# Substitutions in a minibinder against a Fulvivirga DUF6265 family protein

The target was a DUF6265 family protein from Fulvivirga: MKATNSIGTIMAAAISFFLINPVSAQEKEFNIDNYQWLVGHWIGDGFGGVSEELWAPPVDGVMMGMYRNVQNGKVSFYELINLSKEGMRLKHFKSDLVAWEDKEEMVKFELLDFDDNTLVFDALKIYKVDIDNIKMELRLNNKGEIKIETFQFARQK

The starting binder, and first template, was: SGFVEGLSDEEKQELAAIFQEMLPIAEKLVDKVLKKLRPELRMQIAIIEASLSNFREGGPADLQEIRERMEDLIESLIEALEDSR

Predicted structure:
């Protein structure tokens, strides 16, 4: 019979589990409330035009935002944006509110890293420079070449 | 030096009108043929459309810059067609 081997194995596994688990429990946790510095009205540059963002306070773990791009006084497109622990989700619209994406489709940026002043996604970075100034960097694929679009936003009011 | 610089005001407006006619065709190619969500291509089209609207109304938009954006769009569409097989 092999019953004695089972007891020794269980004890060794239990000890290893406790020693490993305390170390791994130190991972940082995302909290949307730490990013309320993004709330407000922002005007900046981008794509050779004027960029505008408006962000509402978090509700149920989600911040909702709007983006508007203006080229020489004409709206080129809008975005409607959700930001949460799962990343950024958004849809684009023509100036007449006809969406670019189909009903079930959206653009997704996956959250990769964060600290108190920075959100890092797979194709976007957002930095708080100070309470009235943020910077964004958007990674674009243009003809097989990676380009970085940089936005300097100033708080309005 | 530049092609646009050598055009008369009337020729510039004709070129802008031709670019304006090309944008719905580019949108149709993106939506019907490429069959993938291409927000970067849609963005290029939207930016050109807004700038063309300003230029055709007599606004300060730069037709040379618009032409350069049209060239970039055409190159991006060709690349997208090659990638989609």
């Amino acid at each position: 019979m092999k019953a004695t081997n089972s007891i020794g194995t269980i004890m060794a596994a239990a000890i290893s589990f406790f020693l490993i688990n305390p170390v791994s429990a130190q991972e940082k946790e995302f909290n949307i409330d730490n990013y309320q510095w993004l709330v407000g009205h922002w005007i900046g540059d981008g794509f050779g035009g004027v960029s505008e963002e408006l962000w509402a306070p978090p509700v149920d773990g989600v911040m909702m935002g709007m983006y508007r791009n203006v080229q020489n006084g004409k709206v080129s497109f809008y975005e409607l944006i959700n930001l949460s622990k799962e990343g950024m989700r958004l849809k684009h619209f023509k100036s007449d509110l006809v969406a670019w994406e189909d009903k079930e489709e959206m653009v997704k940026f996956e959250l990769l890293d964060f600290d108190d002043n920075t959100l890092v996604f797979d194709a976007l970075k957002i930095y708080k420079v100070d309470i009235d100034n943020i910077k964004m960097e958007l990674r674009l694929n243009n003809k097989g070449e990676i380009k970085i679009e940089t936005f300097q936003f100033a708080r309005q009011k | 030096s530049g092609f646009v610089e050598g055009l008369s005001d009337e020729e510039k407006q004709e070129l802008a009108a031709i670019f304006q006619e090309m944008l719905p065709i580019a949108e149709k190619l993106v939506d019907k043929v490429l069959k993938k969500l291409r927000p970067e291509l849609r963005m290029q089209i939207a930016i050109i459309e807004a700038s063309l609207s300003n230029f055709r109304e007599g606004g300060p938009a730069d037709l040379q810059e618009i032409r350069e954006r049209m060239e970039d769009l055409i190159e991006s569409l060709i690349e997208a067609l090659e990638d989609s097989r």

All structures and outcomes here were computed, and none was checked by experiment.

## 1. M43->Q

M43, on the binder's second helix, lay against target F47, F77 and W100. The mutant ranked worse. Glutamine reached the same rings, though binder S53 lost touch with target K74. A polar amide probably suited this aromatic patch less well than methionine did.

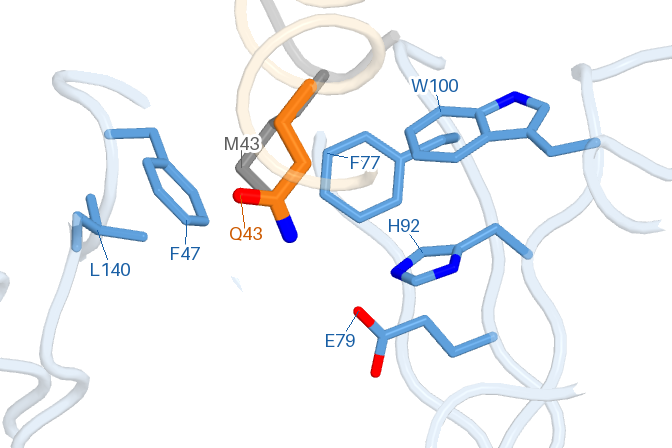
M43->Q near target F47, F77 and W100, with the old side chain gray, the new one orange and target residues blue. Only one of the repeated predictions is pictured each time, with dashes for its possible hydrogen bonds; some don't hold up in repeat predictions, and the text doesn't count them.

## 2. E27->D

Binder E27, on the first helix, formed a salt bridge with target K94. Shortening it brought a large predicted loss, and the binder could not be placed reliably. Aspartate kept the charge, so reach or helix stability may have mattered in this template.

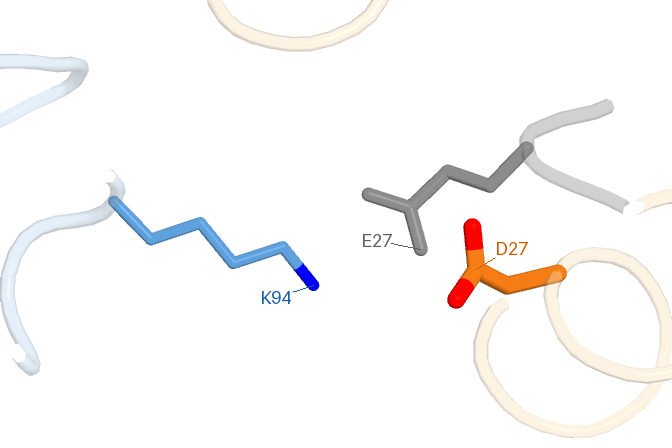
E27->D beside target K94, with the mutant laid onto the template's pose.

## 3. L37->F/I47->L/E75->L

On the binder's second helix, L37 touched target E101, and I47 touched target F47 and Q71; on its third, E75 paired with target K143. The ranking hardly moved, so the template stayed. Binder F37 added target W100, leucine kept I47's partners, and L75 only grazed the lysine. Gains and losses may have cancelled.

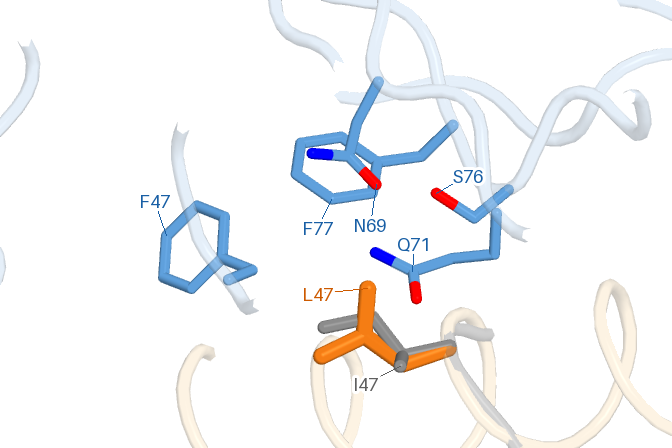
I47->L among target F47, Q71, S76 and F77.

## 4. A46->E/I47->L/A50->L

Midway along the binder's second helix, A46 faced target S76 and F77, I47 faced target F47 and Q71, and A50 faced target Q71, K74 and S76. This mutant ranked far worse and gave no dependable complex. Since I47->L had been tolerated in mutant 3, crowding at one or both alanine sites seemed the likelier cause.

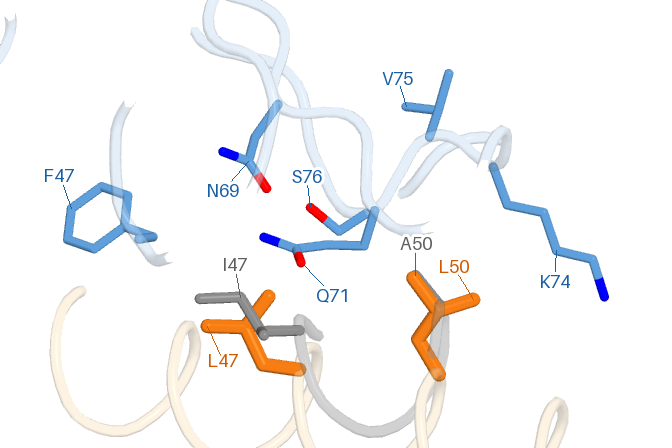
A50->L and I47->L against target F47, Q71, K74 and S76.

## 5. S53->D

Binder S53, further along that helix, rested on target K74. The mutant was predicted to bind more weakly. Despite the nearby positive charge, aspartate found no steady partner, and binder N54's hydrogen bond and A61's packing with target N72 both disappeared. Repulsion from binder E57, already paired with that lysine, may have contributed.

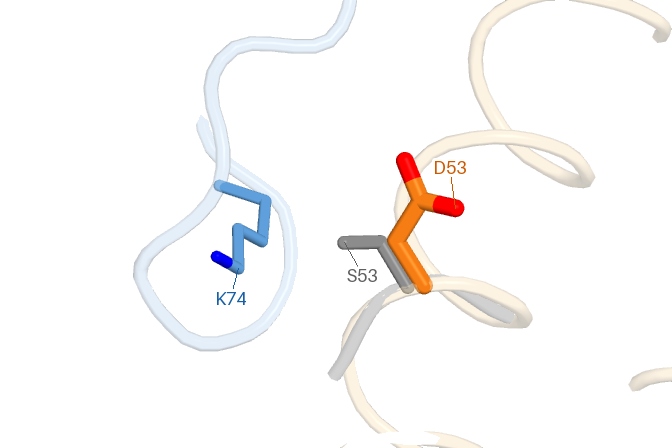
S53->D next to target K74.

## 6. R69->T

From the binder's third helix, R69 hydrogen-bonded to the backbone of target F47. The substitution was expected to hurt. Threonine, presumably too short to span the gap, made no lasting contact, and binder E79 also lost its bond to the backbone of target G144.

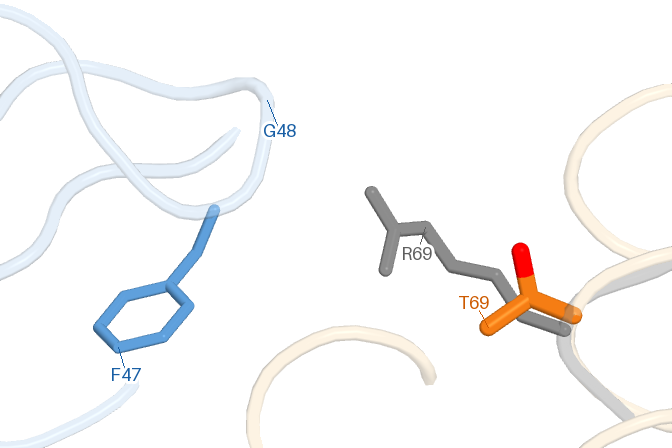
R69->T opposite target F47 and G48.

## 7. E27->Q/E40->D/A50->G

Binder E27 paired with target K94, binder E40 brushed target N141, and binder A50 sat against target Q71, K74 and S76. The predicted loss was large, leaving the binding mode uncertain. The missing charge or a glycine-loosened helix could have been responsible, but the effects could not be separated.

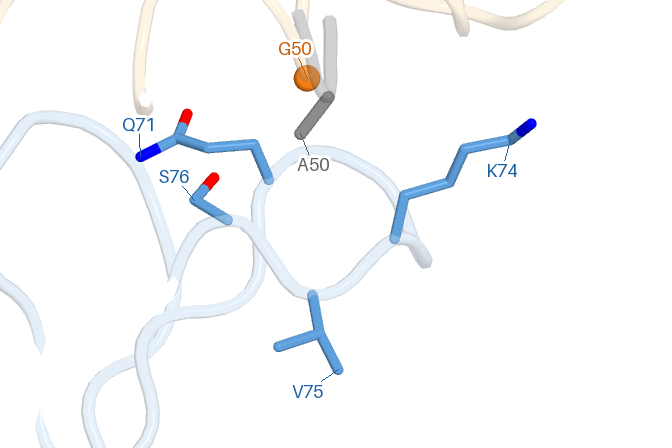
A50->G facing target Q71, K74 and S76.

## 8. M43->G

Binder M43 covered the aromatic patch of target F47, F77 and W100. Without its side chain, the binder was predicted to bind far more weakly. No convincing complex emerged, probably because glycine left the rings uncovered and made the helix more flexible.

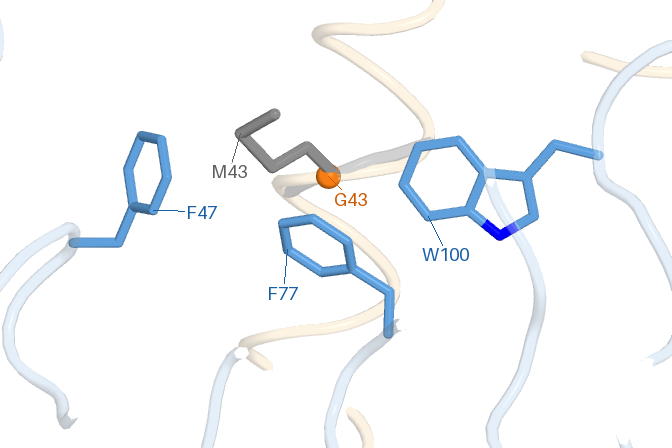
M43->G at target F47, F77 and W100, with the mutant superposed on the template's pose.

## 9. I47->Q

Binder I47, one turn from M43, leaned on target F47 and Q71. The mutant ranked far worse, with no trustworthy docking. As at position 43, the target's aromatic surface appeared to prefer a nonpolar neighbour to an amide.

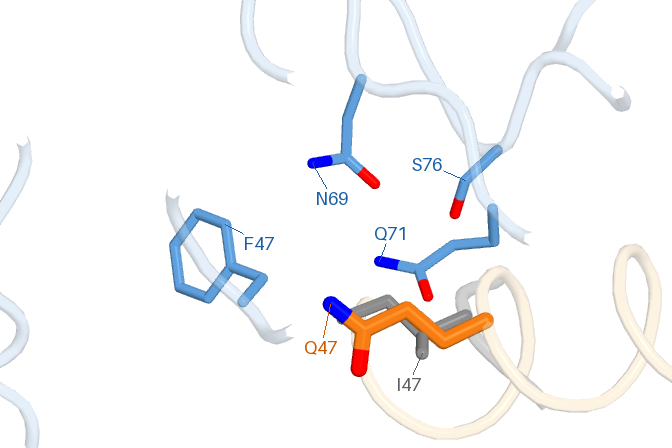
I47->Q near target F47, N69, Q71 and S76.

## 10. A46->G/S51->E/N54->V

Binder A46 contacted target S76 and F77, binder S51 skimmed target Q71 and N72, and binder N54 lay against N72 and hydrogen-bonded to its backbone. Together the substitutions were expected to hurt badly, and the binder's placement became unreliable. Valine's side chain could not make that hydrogen bond, although the glycine or the added charge might equally have been at fault.

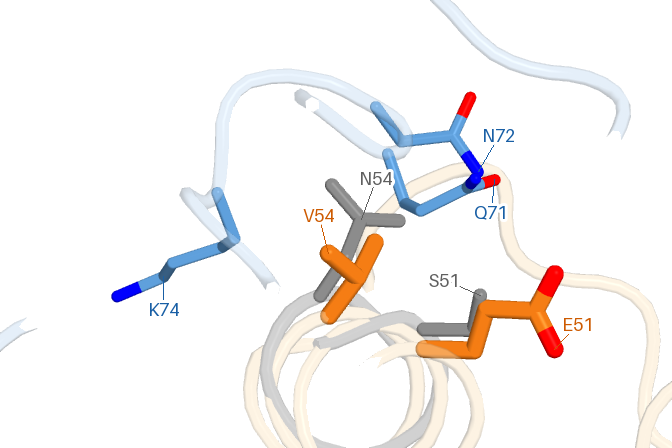
N54->V and S51->E beside target Q71, N72 and K74.

## 11. P39->E/N54->T/R69->S

Binder P39 touched target V107, while binder N54 and R69 bonded to the backbone at target N72 and F47, respectively. A large predicted loss followed, without a well-defined complex. Shortening R69 had already been costly, and shortening a second backbone partner plausibly added to the damage.

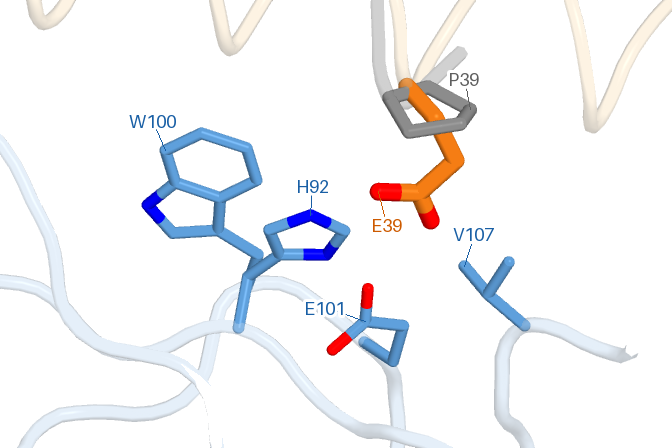
P39->E near target W100, E101 and V107.

## 12. D9->P/I47->F/E79->Y

Binder D9, on the first helix, had no regular target partner, and binder I47 touched target F47 and Q71. On the third helix, binder E79 lay along target K143 and bonded to the backbone of target G144. The mutant ranked far better and became the template.

The binder's new F47 kept isoleucine's partners and extended to target S76 and F77. Binder Y79 lay over target K143 and G144, while P9 stayed clear of the target. Fuller packing by the added rings was the likely reason, though no single substitution could be credited.

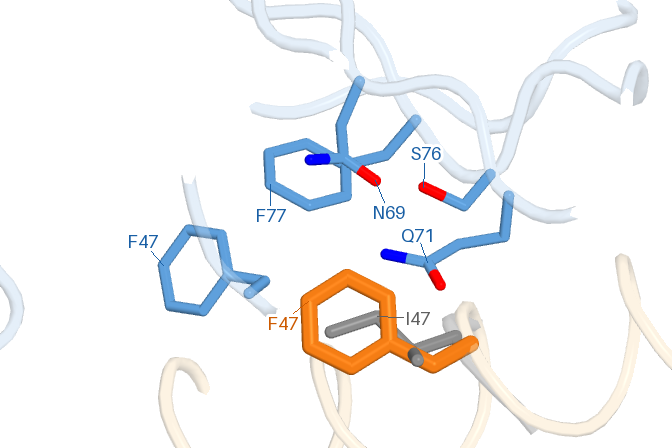
I47->F against target F47, Q71, S76 and F77.

## 13. E49->G

In the new template, E49 on the binder's second helix made a salt bridge with target K94. Removing its side chain gave a predicted loss. Glycine held no contact, and binder F47 came away from target S76, suggesting a cost in helix packing as well as charge pairing.

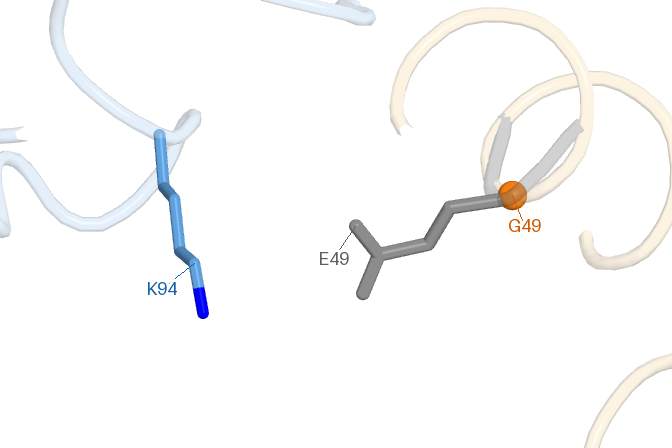
E49->G across from target K94.

## 14. F47->V

Binder F47 spanned target F47, Q71, S76 and F77. With valine there, predicted binding was weaker. The smaller side chain reached only target Q71, which supported the idea that this position needed enough bulk to meet the target's rings.

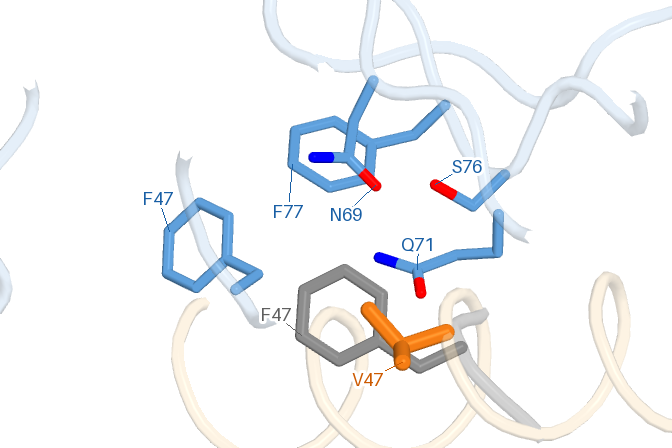
F47->V among target F47, Q71, S76 and F77.

## 15. L34->P

Binder L34 sat in the loop before the second helix, with no consistent target contact. The substitution brought a predicted gain and was carried into the template. Proline did not engage the target either, so contacts did not explain the result; it may have stiffened the turn between the helices.

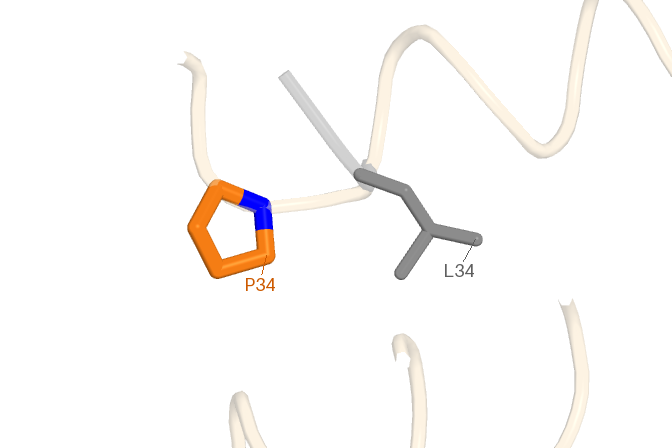
L34->P with the old binder laid onto the new pose and no target residue close enough to draw.

## 16. A17->E/E27->D/K32->H

All three sites lay on the binder's first helix, where E27 now only grazed target K94 and the others had no stable partner. The mutant ranked worse. None of the new residues held on to the target. The direction matched mutant 2, but so faint a lost contact explained little, and the helix itself may have suffered.

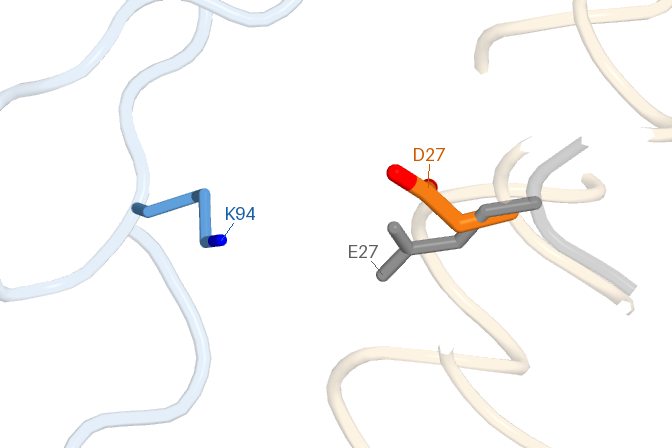
E27->D near target K94.

## 17. E40->M

Binder E40, early in the second helix, now touched target L140 and N141 and hydrogen-bonded to the latter's backbone. Predicted binding was essentially unchanged, and the template was kept. Methionine settled against target L140 and N142, apparently trading the hydrogen bond for packing of similar value.

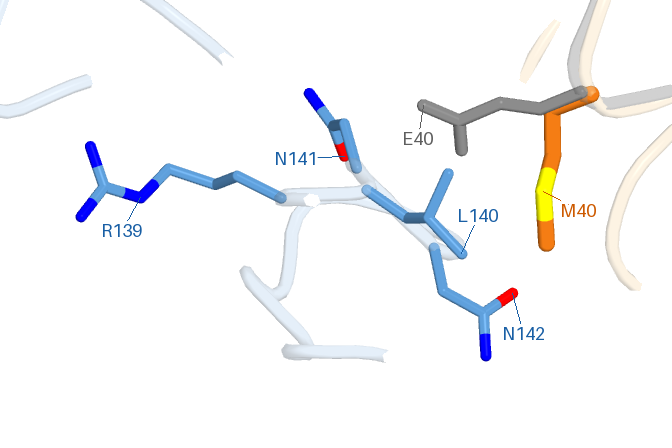
E40->M alongside target L140, N141 and N142.

## 18. M43->N

Binder M43 still nestled against target F47, F77 and W100. Asparagine was expected to hurt severely, and no reliable complex was found. Short and polar, it probably could not cover the rings, in keeping with the losses for glutamine and glycine.

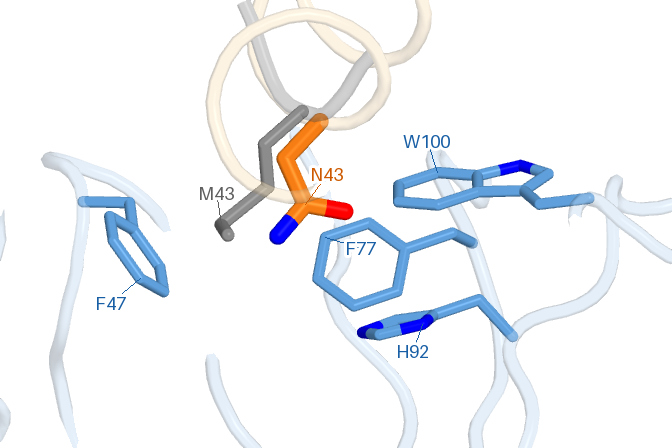
M43->N near target F47, F77 and W100, with the mutant overlaid on the template's pose.

## The best design and what the predictions favored

Mutant 15 was the best overall, carrying D9->P/L34->P/I47->F/E79->Y and ranking far better than the start: SGFVEGLSPEEKQELAAIFQEMLPIAEKLVDKVPKKLRPELRMQIAFIEASLSNFREGGPADLQEIRERMEDLIESLIYALEDSR

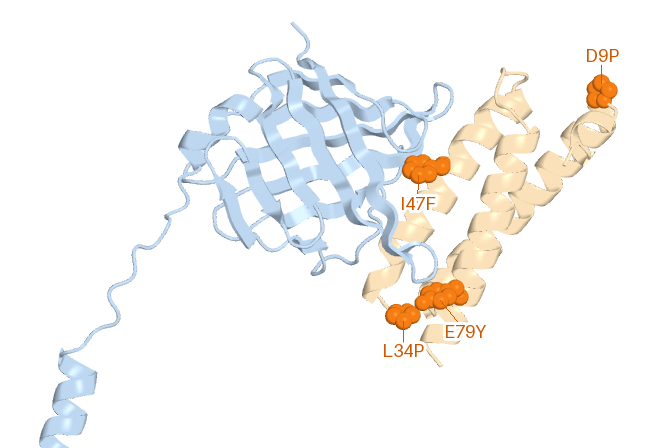
The final complex, with the target pale blue, the binder pale orange and side chains differing from the start as orange spheres.

The predictions favored a nonpolar centre on the binder's second helix, facing target F47, F77 and W100: methionine at binder position 43 and a large hydrophobic residue at 47, preferably phenylalanine. Alanine seemed to suit binder positions 46 and 50, although these were changed only in combinations.

Around that centre, the favored design kept binder N54 and R69 for hydrogen bonds to the target backbone, binder S53 and E57 against target K74, and glutamate at binder position 49. On its third helix, D72 and E75 paired with target K143, with binder Y79 packed alongside. Proline was preferred at the binder's loop position 34, while position 40 accepted glutamate or methionine.

The predictions argued against polar or small residues at binder positions 43 and 47, glycine within the second helix, shortening binder E27 or R69, and placing aspartate at 53 merely because a target lysine lay nearby.